Side-chain substitutions in a nanobody designed against LURP-one-related 7

The target was Protein LURP-one-related 7 from Arabidopsis thaliana.

Target sequence: MADSETPYHPDPEDLRRIPVDLFASKKLPGLSSGDLGFADSSEHLVFILRKSSSSLKSLLDSSGVPLFSISRLHNGVWELHKGDVEKRKDLVLTVKRTSKRFSKTESEVSFAGESSENLVIKGVPFQKSCTIYSQDSIVAQTSLMYKLRQIYVGRSKFRLTIFPGSIDHSLVVAMVAIFLQG

Starting nanobody, numbered sequentially along the chain: ELQLVESGGGLVQAGGSLTVSCAASGFTFDDYAMGWSRQAPGKERELVAGITSGGSTYYADTVKGRFTISRDNAKNTLYLQMNSLKPEDTAMYYCAADQYYDWSGSEYFDYWGQGTQVTVSG

Modelled complex:
Amino acid sequence: MADSETPYHPDPEDLRRIPVDLFASKKLPGLSSGDLGFADSSEHLVFILRKSSSSLKSLLDSSGVPLFSISRLHNGVWELHKGDVEKRKDLVLTVKRTSKRFSKTESEVSFAGESSENLVIKGVPFQKSCTIYSQDSIVAQTSLMYKLRQIYVGRSKFRLTIFPGSIDHSLVVAMVAIFLQG
Amino acid sequence: ELQLVESGGGLVQAGGSLTVSCAASGFTFDDYAMGWSRQAPGKERELVAGITSGGSTYYADTVKGRFTISRDNAKNTLYLQMNSLKPEDTAMYYCAADQYYDWSGSEYFDYWGQGTQVTVSG
């Protein structure tokens, strides 16, 4: 697959014009055991979520380079930092649960720095259901790809649809990963 | 290695209450989603309740409002408090665990206990 080694054109307008689907699965070509992969529709890995030796996780690019580290604080707040779990850099955002009733959960995303944009995540984490909102607009939404209670192997898949907008896809994936854990 | 051992089952009168427990060992309990499934004779296994590592809960419509799932991470123990029990709640109750990297749906768990019988009479 020579095309996978060619740098994608860095054209933000192409990324913003149509929704992008990523498919989450534990069983993808090139994925190490124990990792959760996010792949495009051709099953090419785009992001990798890897559990560290504690309750820390790394979000990696397709080459295994650490993009972010995800950590949970003792009060249930989650932090996202740039870089590897052992060489954490700047705080990027925090996620705090703001409501929980039965299965339904809401969380608020606060970006570090001077940004005033807060995001709200709503869904049912146990069922892999989550929608990320910026004000009244949907940033991203998960959906179950395949049924189906009748399929016993390879059922850990869900689809993440990222709608056109200004939020980096790696940040969206990180926010989904945080929300579906808790 | 990973072990799930249920206890607390028994015979109870309709309208009564019962708490079942699941002792977990051999893994980092806090990192796992946990659940209770039940199976009545001649029926398929049904997910009754689930709880994520972060504490978010799920309940089947058949038990919502009557059952409460909870976890005590300090004791590596999962609980199911069952109130207002009905004869149709009679089943073998199984504790289950799902490693969050599996990201399986609510009906699929990697690990299962041997179950504890709950029988509701009357």

All structures and changes in binding described here were predicted by computation, not measured.

Step 1. Applied to the starting sequence, Tyr100Trp/Asp102Gly/Trp103Thr in CDR3 was predicted to favor binding strongly. The starting binder had no reliable placement, whereas this one settled into a defined site. Trp100 lay against the target's Leu36, Leu49 and several polar side chains, and hydrogen-bonded to its Gly34 backbone. Gly102 grazed target Phe126 and Lys128, while Thr103 formed a main-chain hydrogen bond with Phe126. An indole suits such mixed surroundings, but no substitution could be credited separately. All three entered the parent sequence.

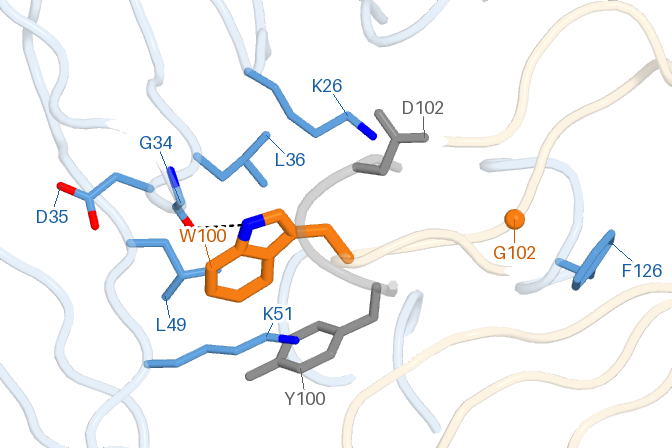
Tyr100Trp and Asp102Gly, with old side chains in gray, new in orange, and target residues including Gly34, Leu36, Leu49 and Phe126 in blue. These views use one predicted model apiece and draw its polar contacts as dashes; the discussion ignores those that don't recur across predictions.

Step 2. In this binder, Gln99Asp in CDR3 reduced predicted binding. Glutamine had rested on target Gly34 and hydrogen-bonded to its backbone. The shorter aspartate, whose side chain cannot donate a hydrogen bond, formed a salt bridge with target Lys26 instead, while binder Asp31 lost its bridge to target Lys57. The new ion pair apparently did not repay the losses, and Gln99 was kept.

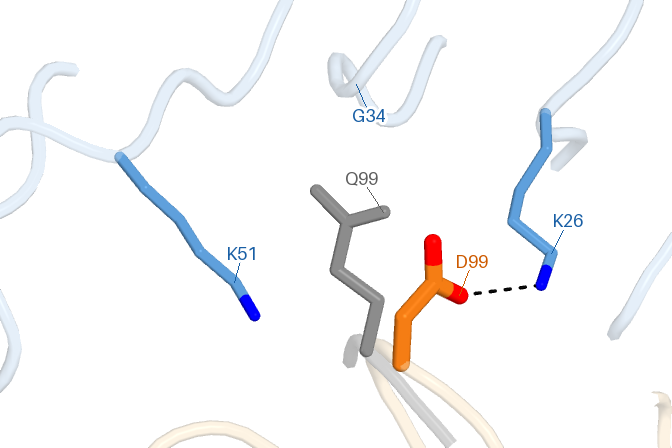
Gln99Asp beside target Lys26, Gly34 and Lys51.

Step 3. Given Gly102Asp/Thr103Ser/Ser106Tyr in CDR3, computed binding to the target dropped sharply. The binder could no longer be placed with confidence, leaving no new contacts to interpret. Gly102 and Thr103 had lain beside target Phe126, whereas Ser106 had no lasting partner. Replacing glycine may have crowded or strained the loop, although this step could not separate the three substitutions. None was retained.

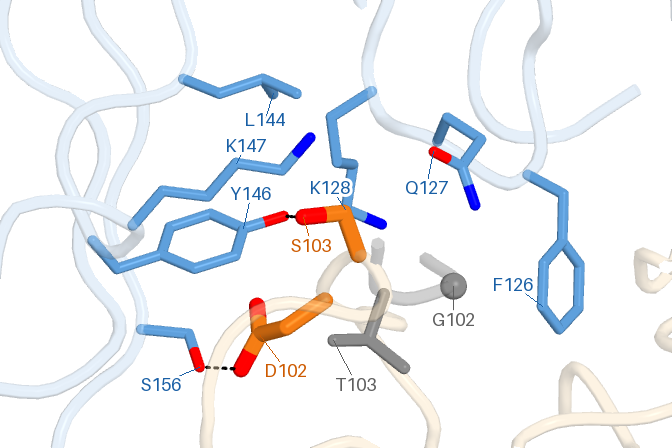
Gly102Asp and Thr103Ser with target residues including Phe126, Gln127 and Lys128.

Step 4. Applied alone to the parent sequence, Ser106Tyr was modelled as binding-neutral. Where serine had made no stable contact, tyrosine leaned on target Tyr146 and Arg149, and its backbone hydrogen-bonded to the arginine. Elsewhere, contacts were both gained and lost. The added surface seemed to bring no net benefit, and Ser106 stayed.

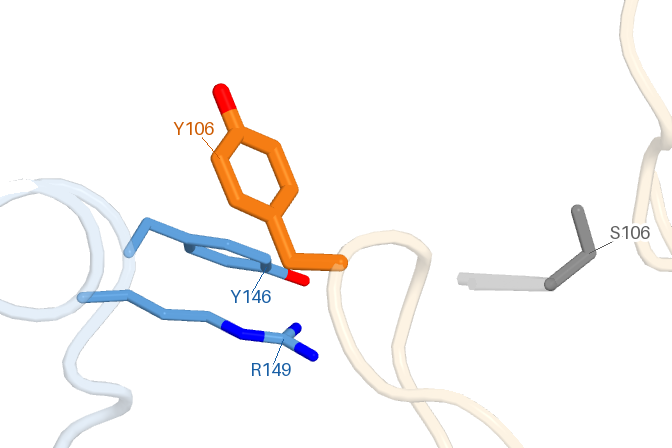
Ser106Tyr near target Tyr146 and Arg149, with the earlier binder superimposed on the new pose.

Step 5. In this binder, Ser53Glu in CDR2 did not appreciably alter predicted binding. Glutamate gained a salt bridge with target Lys57 and kept a backbone hydrogen bond to target Arg72, but gave up serine's bond to the target's Gln181 backbone. One polar interaction may simply have replaced another. The parent sequence was unchanged.

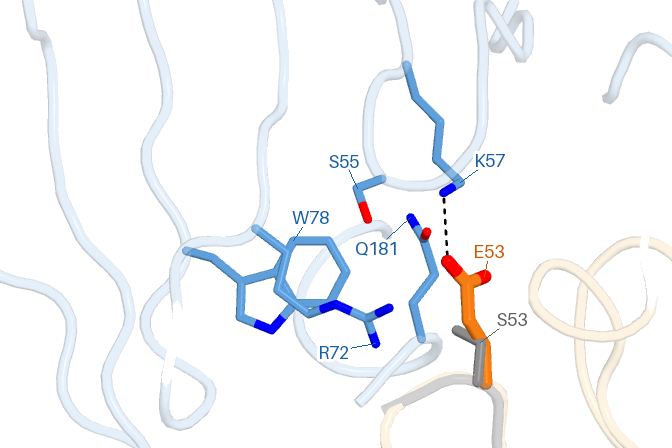
Ser53Glu among target Lys57, Arg72, Trp78 and Gln181.

Step 6. Modelled binding, given Gly35Ala/Thr103Ser/Glu107Gln, stayed about level. Ala35 in CDR1 added only a glancing contact with target Phe126, and Gln107 in CDR3 lost an equally faint one with target Val153. Ser103 preserved the main-chain bond to Phe126, which does not involve threonine's methyl group. These modest changes were not carried forward.

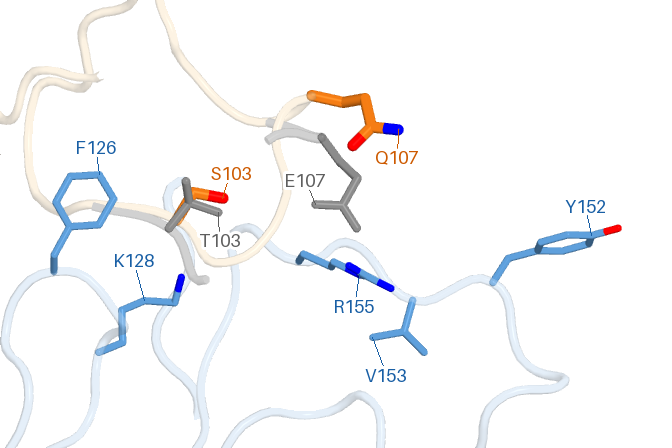
Thr103Ser and Glu107Gln with target residues including Phe126, Lys128 and Val153.

Step 7. Applied to the parent sequence, Tyr101Phe in CDR3 was predicted to favor binding. Tyrosine had contacted target Leu36, Lys128 and Phe158. Phenylalanine kept these and also reached the target's helical residues Ala177, Leu180 and Gln181. Burying a hydroxyl without a hydrogen-bond partner is costly, so its removal probably let the ring sit more comfortably in this largely nonpolar pocket. Phe101 joined the parent sequence.

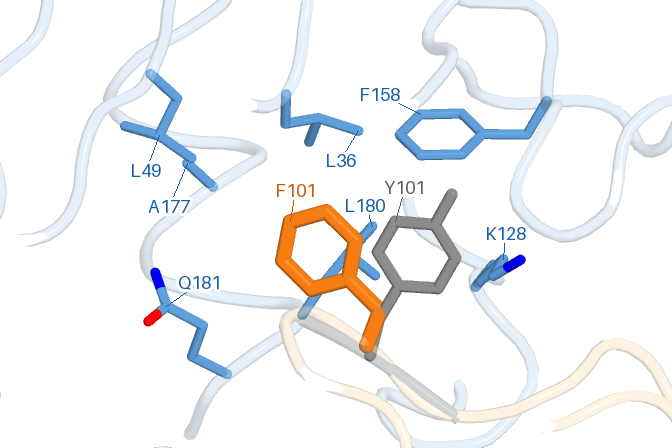
Tyr101Phe among target Leu36, Lys128, Phe158, Ala177, Leu180 and Gln181.

Step 8. In this binder, Trp100Met/Phe101Arg greatly reduced computed binding. No dependable arrangement of the complex remained. The two rings had covered a broad patch around target Leu36, Leu49 and Phe158. Methionine lacks the indole's flat face and hydrogen-bond donor, while arginine would bring charge into a mostly hydrophobic site bordered by target Lys128. Either or both could have been responsible, and the aromatic pair was kept.

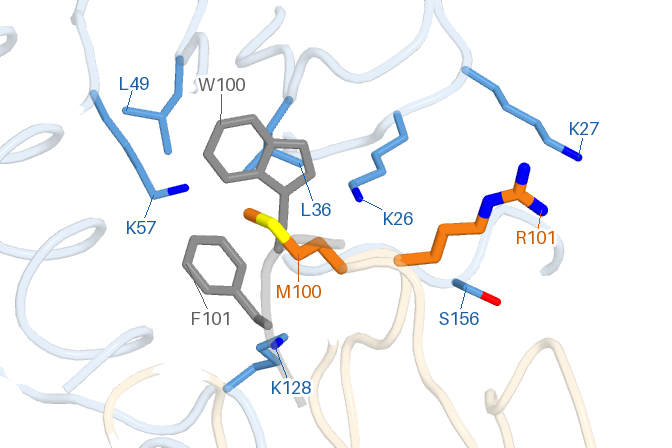
Trp100Met/Phe101Arg with target residues including Leu36, Leu49, Lys57 and Lys128.

Step 9. Given Ser53Glu/Ser106Trp, predicted binding held roughly steady. Glu53 paired with target Lys57 and, like the serine before it, bonded to the target's Gln181 backbone, now through its own main chain. Trp106 found no lasting partner, and binder Leu47, Thr52 and Ser56 lost packing at the target's Pro125–Phe126 loop. Gains and losses may have cancelled, and the variant was set aside.

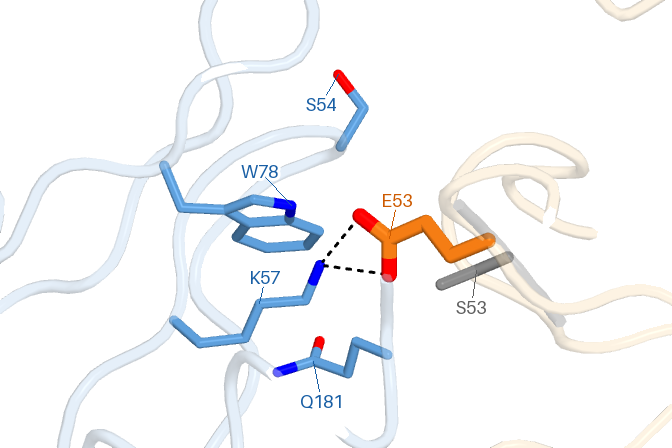
Ser53Glu near target Ser54, Lys57, Trp78 and Gln181.

Step 10. Applied alone to the parent sequence, now bearing Phe101, Ser53Glu was predicted to favor binding slightly. Serine had offered only a hydrogen bond to target Gln181. Glutamate held that residue through its main chain while bridging to both Lys57 and Arg72 of the target. In steps 5 and 9 it had bridged only to Lys57, suggesting that the small benefit depended on context and on engaging both basic residues. Glu53 was carried forward.

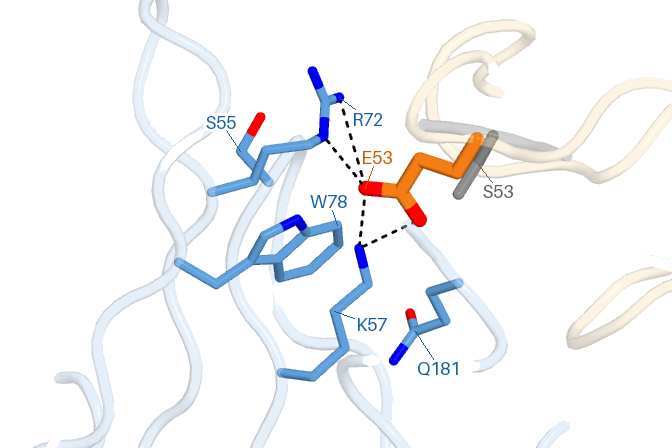
Ser53Glu with target Ser55, Lys57, Arg72, Trp78 and Gln181.

Step 11. In this binder, Lys64Arg/Thr103Ser left modelled binding essentially unaltered. In the framework, Arg64 reached target Phe102, which lysine had not, and Ser103 maintained the backbone bond with target Phe126. The extra contact was perhaps too peripheral to matter. Neither substitution was adopted.

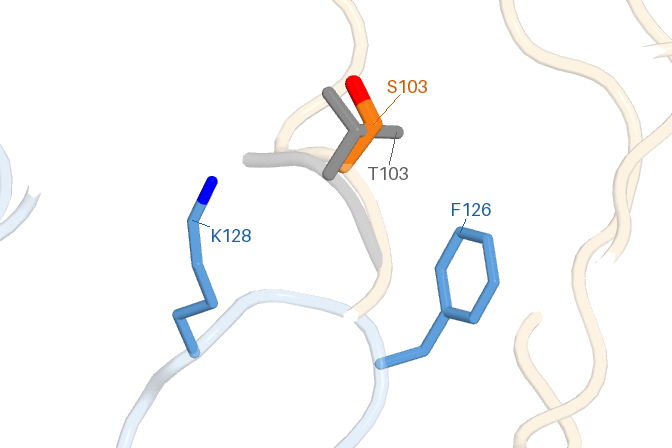
Thr103Ser beside target Phe126 and Lys128.

Step 12. Computed binding, given Thr103Ser/Ser106Tyr, stayed about level. Ser103 again kept the bond to target Phe126, and this time Tyr106 made no persistent contact. Tolerance of this pair pointed to Gly102Asp as the likely cause of the large loss in step 3, although the parent sequence had changed in between. Thr103 and Ser106 remained.

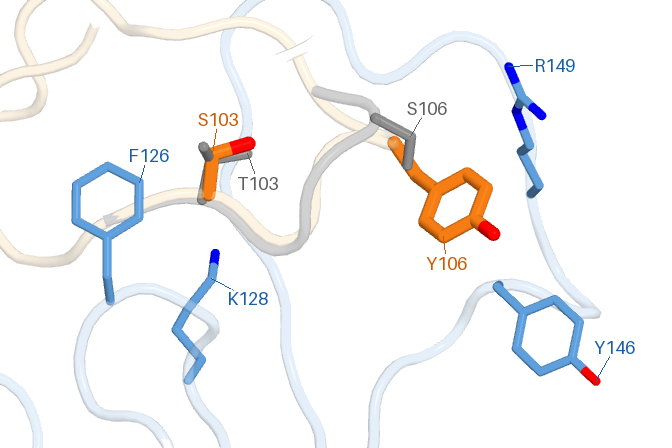
Thr103Ser/Ser106Tyr with target Phe126, Lys128, Tyr146 and Arg149.

Step 13. Applied to the parent sequence, Gln99Tyr was predicted to disfavor binding slightly. Tyrosine retained the backbone hydrogen bond to target Lys51 and added packing against that residue and target Gly34. Although new salt bridges appeared elsewhere, binder Asp31 lost its packing on Lys51 and its bond to target Ser55. The bulky ring may have competed with CDR1 for the same surface, and Gln99 was kept.

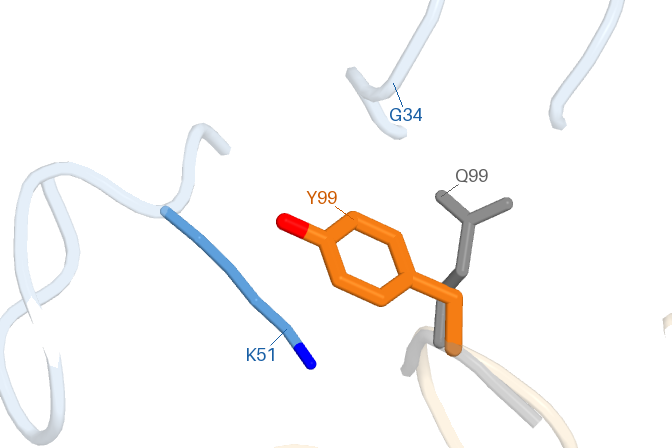
Gln99Tyr beside target Gly34 and Lys51.

Step 14. In this binder, Phe27Arg in CDR1 made little difference to predicted binding. Neither side chain engaged the target consistently, which probably explained the tolerance of so large a chemical change. Nearby, binder Asp31 switched its salt bridge from target Lys57 to Lys51. The substitution was not retained.

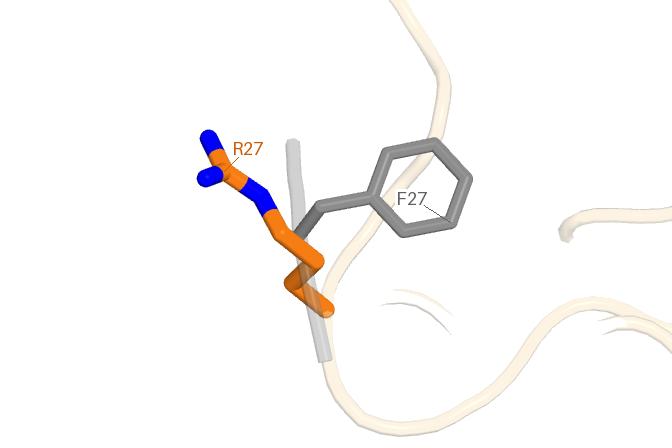
Phe27Arg, with no target residue near enough to be shown.

The best design overall was that of step 10, which carried Ser53Glu/Tyr100Trp/Tyr101Phe/Asp102Gly/Trp103Thr. Its interface was confidently modelled, and it was predicted to bind far better than the start.

Final sequence: ELQLVESGGGLVQAGGSLTVSCAASGFTFDDYAMGWSRQAPGKERELVAGITEGGSTYYADTVKGRFTISRDNAKNTLYLQMNSLKPEDTAMYYCAADQWFGTSGSEYFDYWGQGTQVTVSG

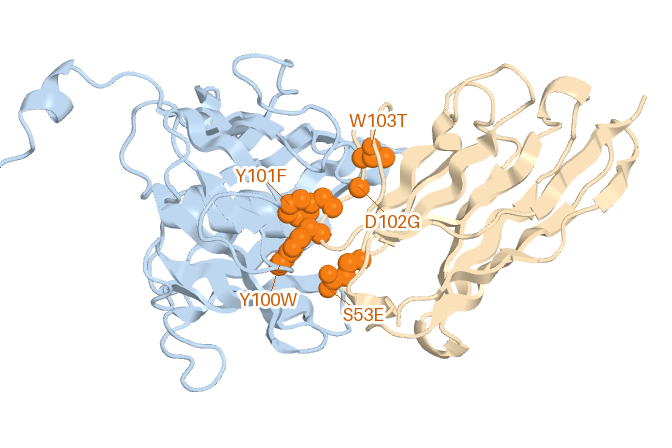
The final complex, with the target in pale blue, the binder in pale orange and the side chains that differ from the start as orange spheres.

Against this target, the predictions favored an aromatic pair in CDR3: tryptophan at 100, against target Leu36, Leu49 and the surrounding lysines, and phenylalanine rather than tyrosine at 101, against target Phe158, Ala177 and Leu180. Glycine appeared to suit position 102, and either threonine or serine at 103 supported the backbone bond to target Phe126. Around this core, acidic binder residues met basic target ones. Glu53 gave a slight advantage when paired with Lys57 and Arg72, while the untested Asp31 paired with Lys57, and Asp98 and Asp110, also untested, with Lys26.

The predictions disfavored replacing the aromatic pair with methionine and arginine, exchanging Gln99 for aspartate or, more mildly, tyrosine, and probably placing aspartate at 102. Variants at binder positions 27, 35, 64, 106 and 107 brought no computed gain, even when they added contacts.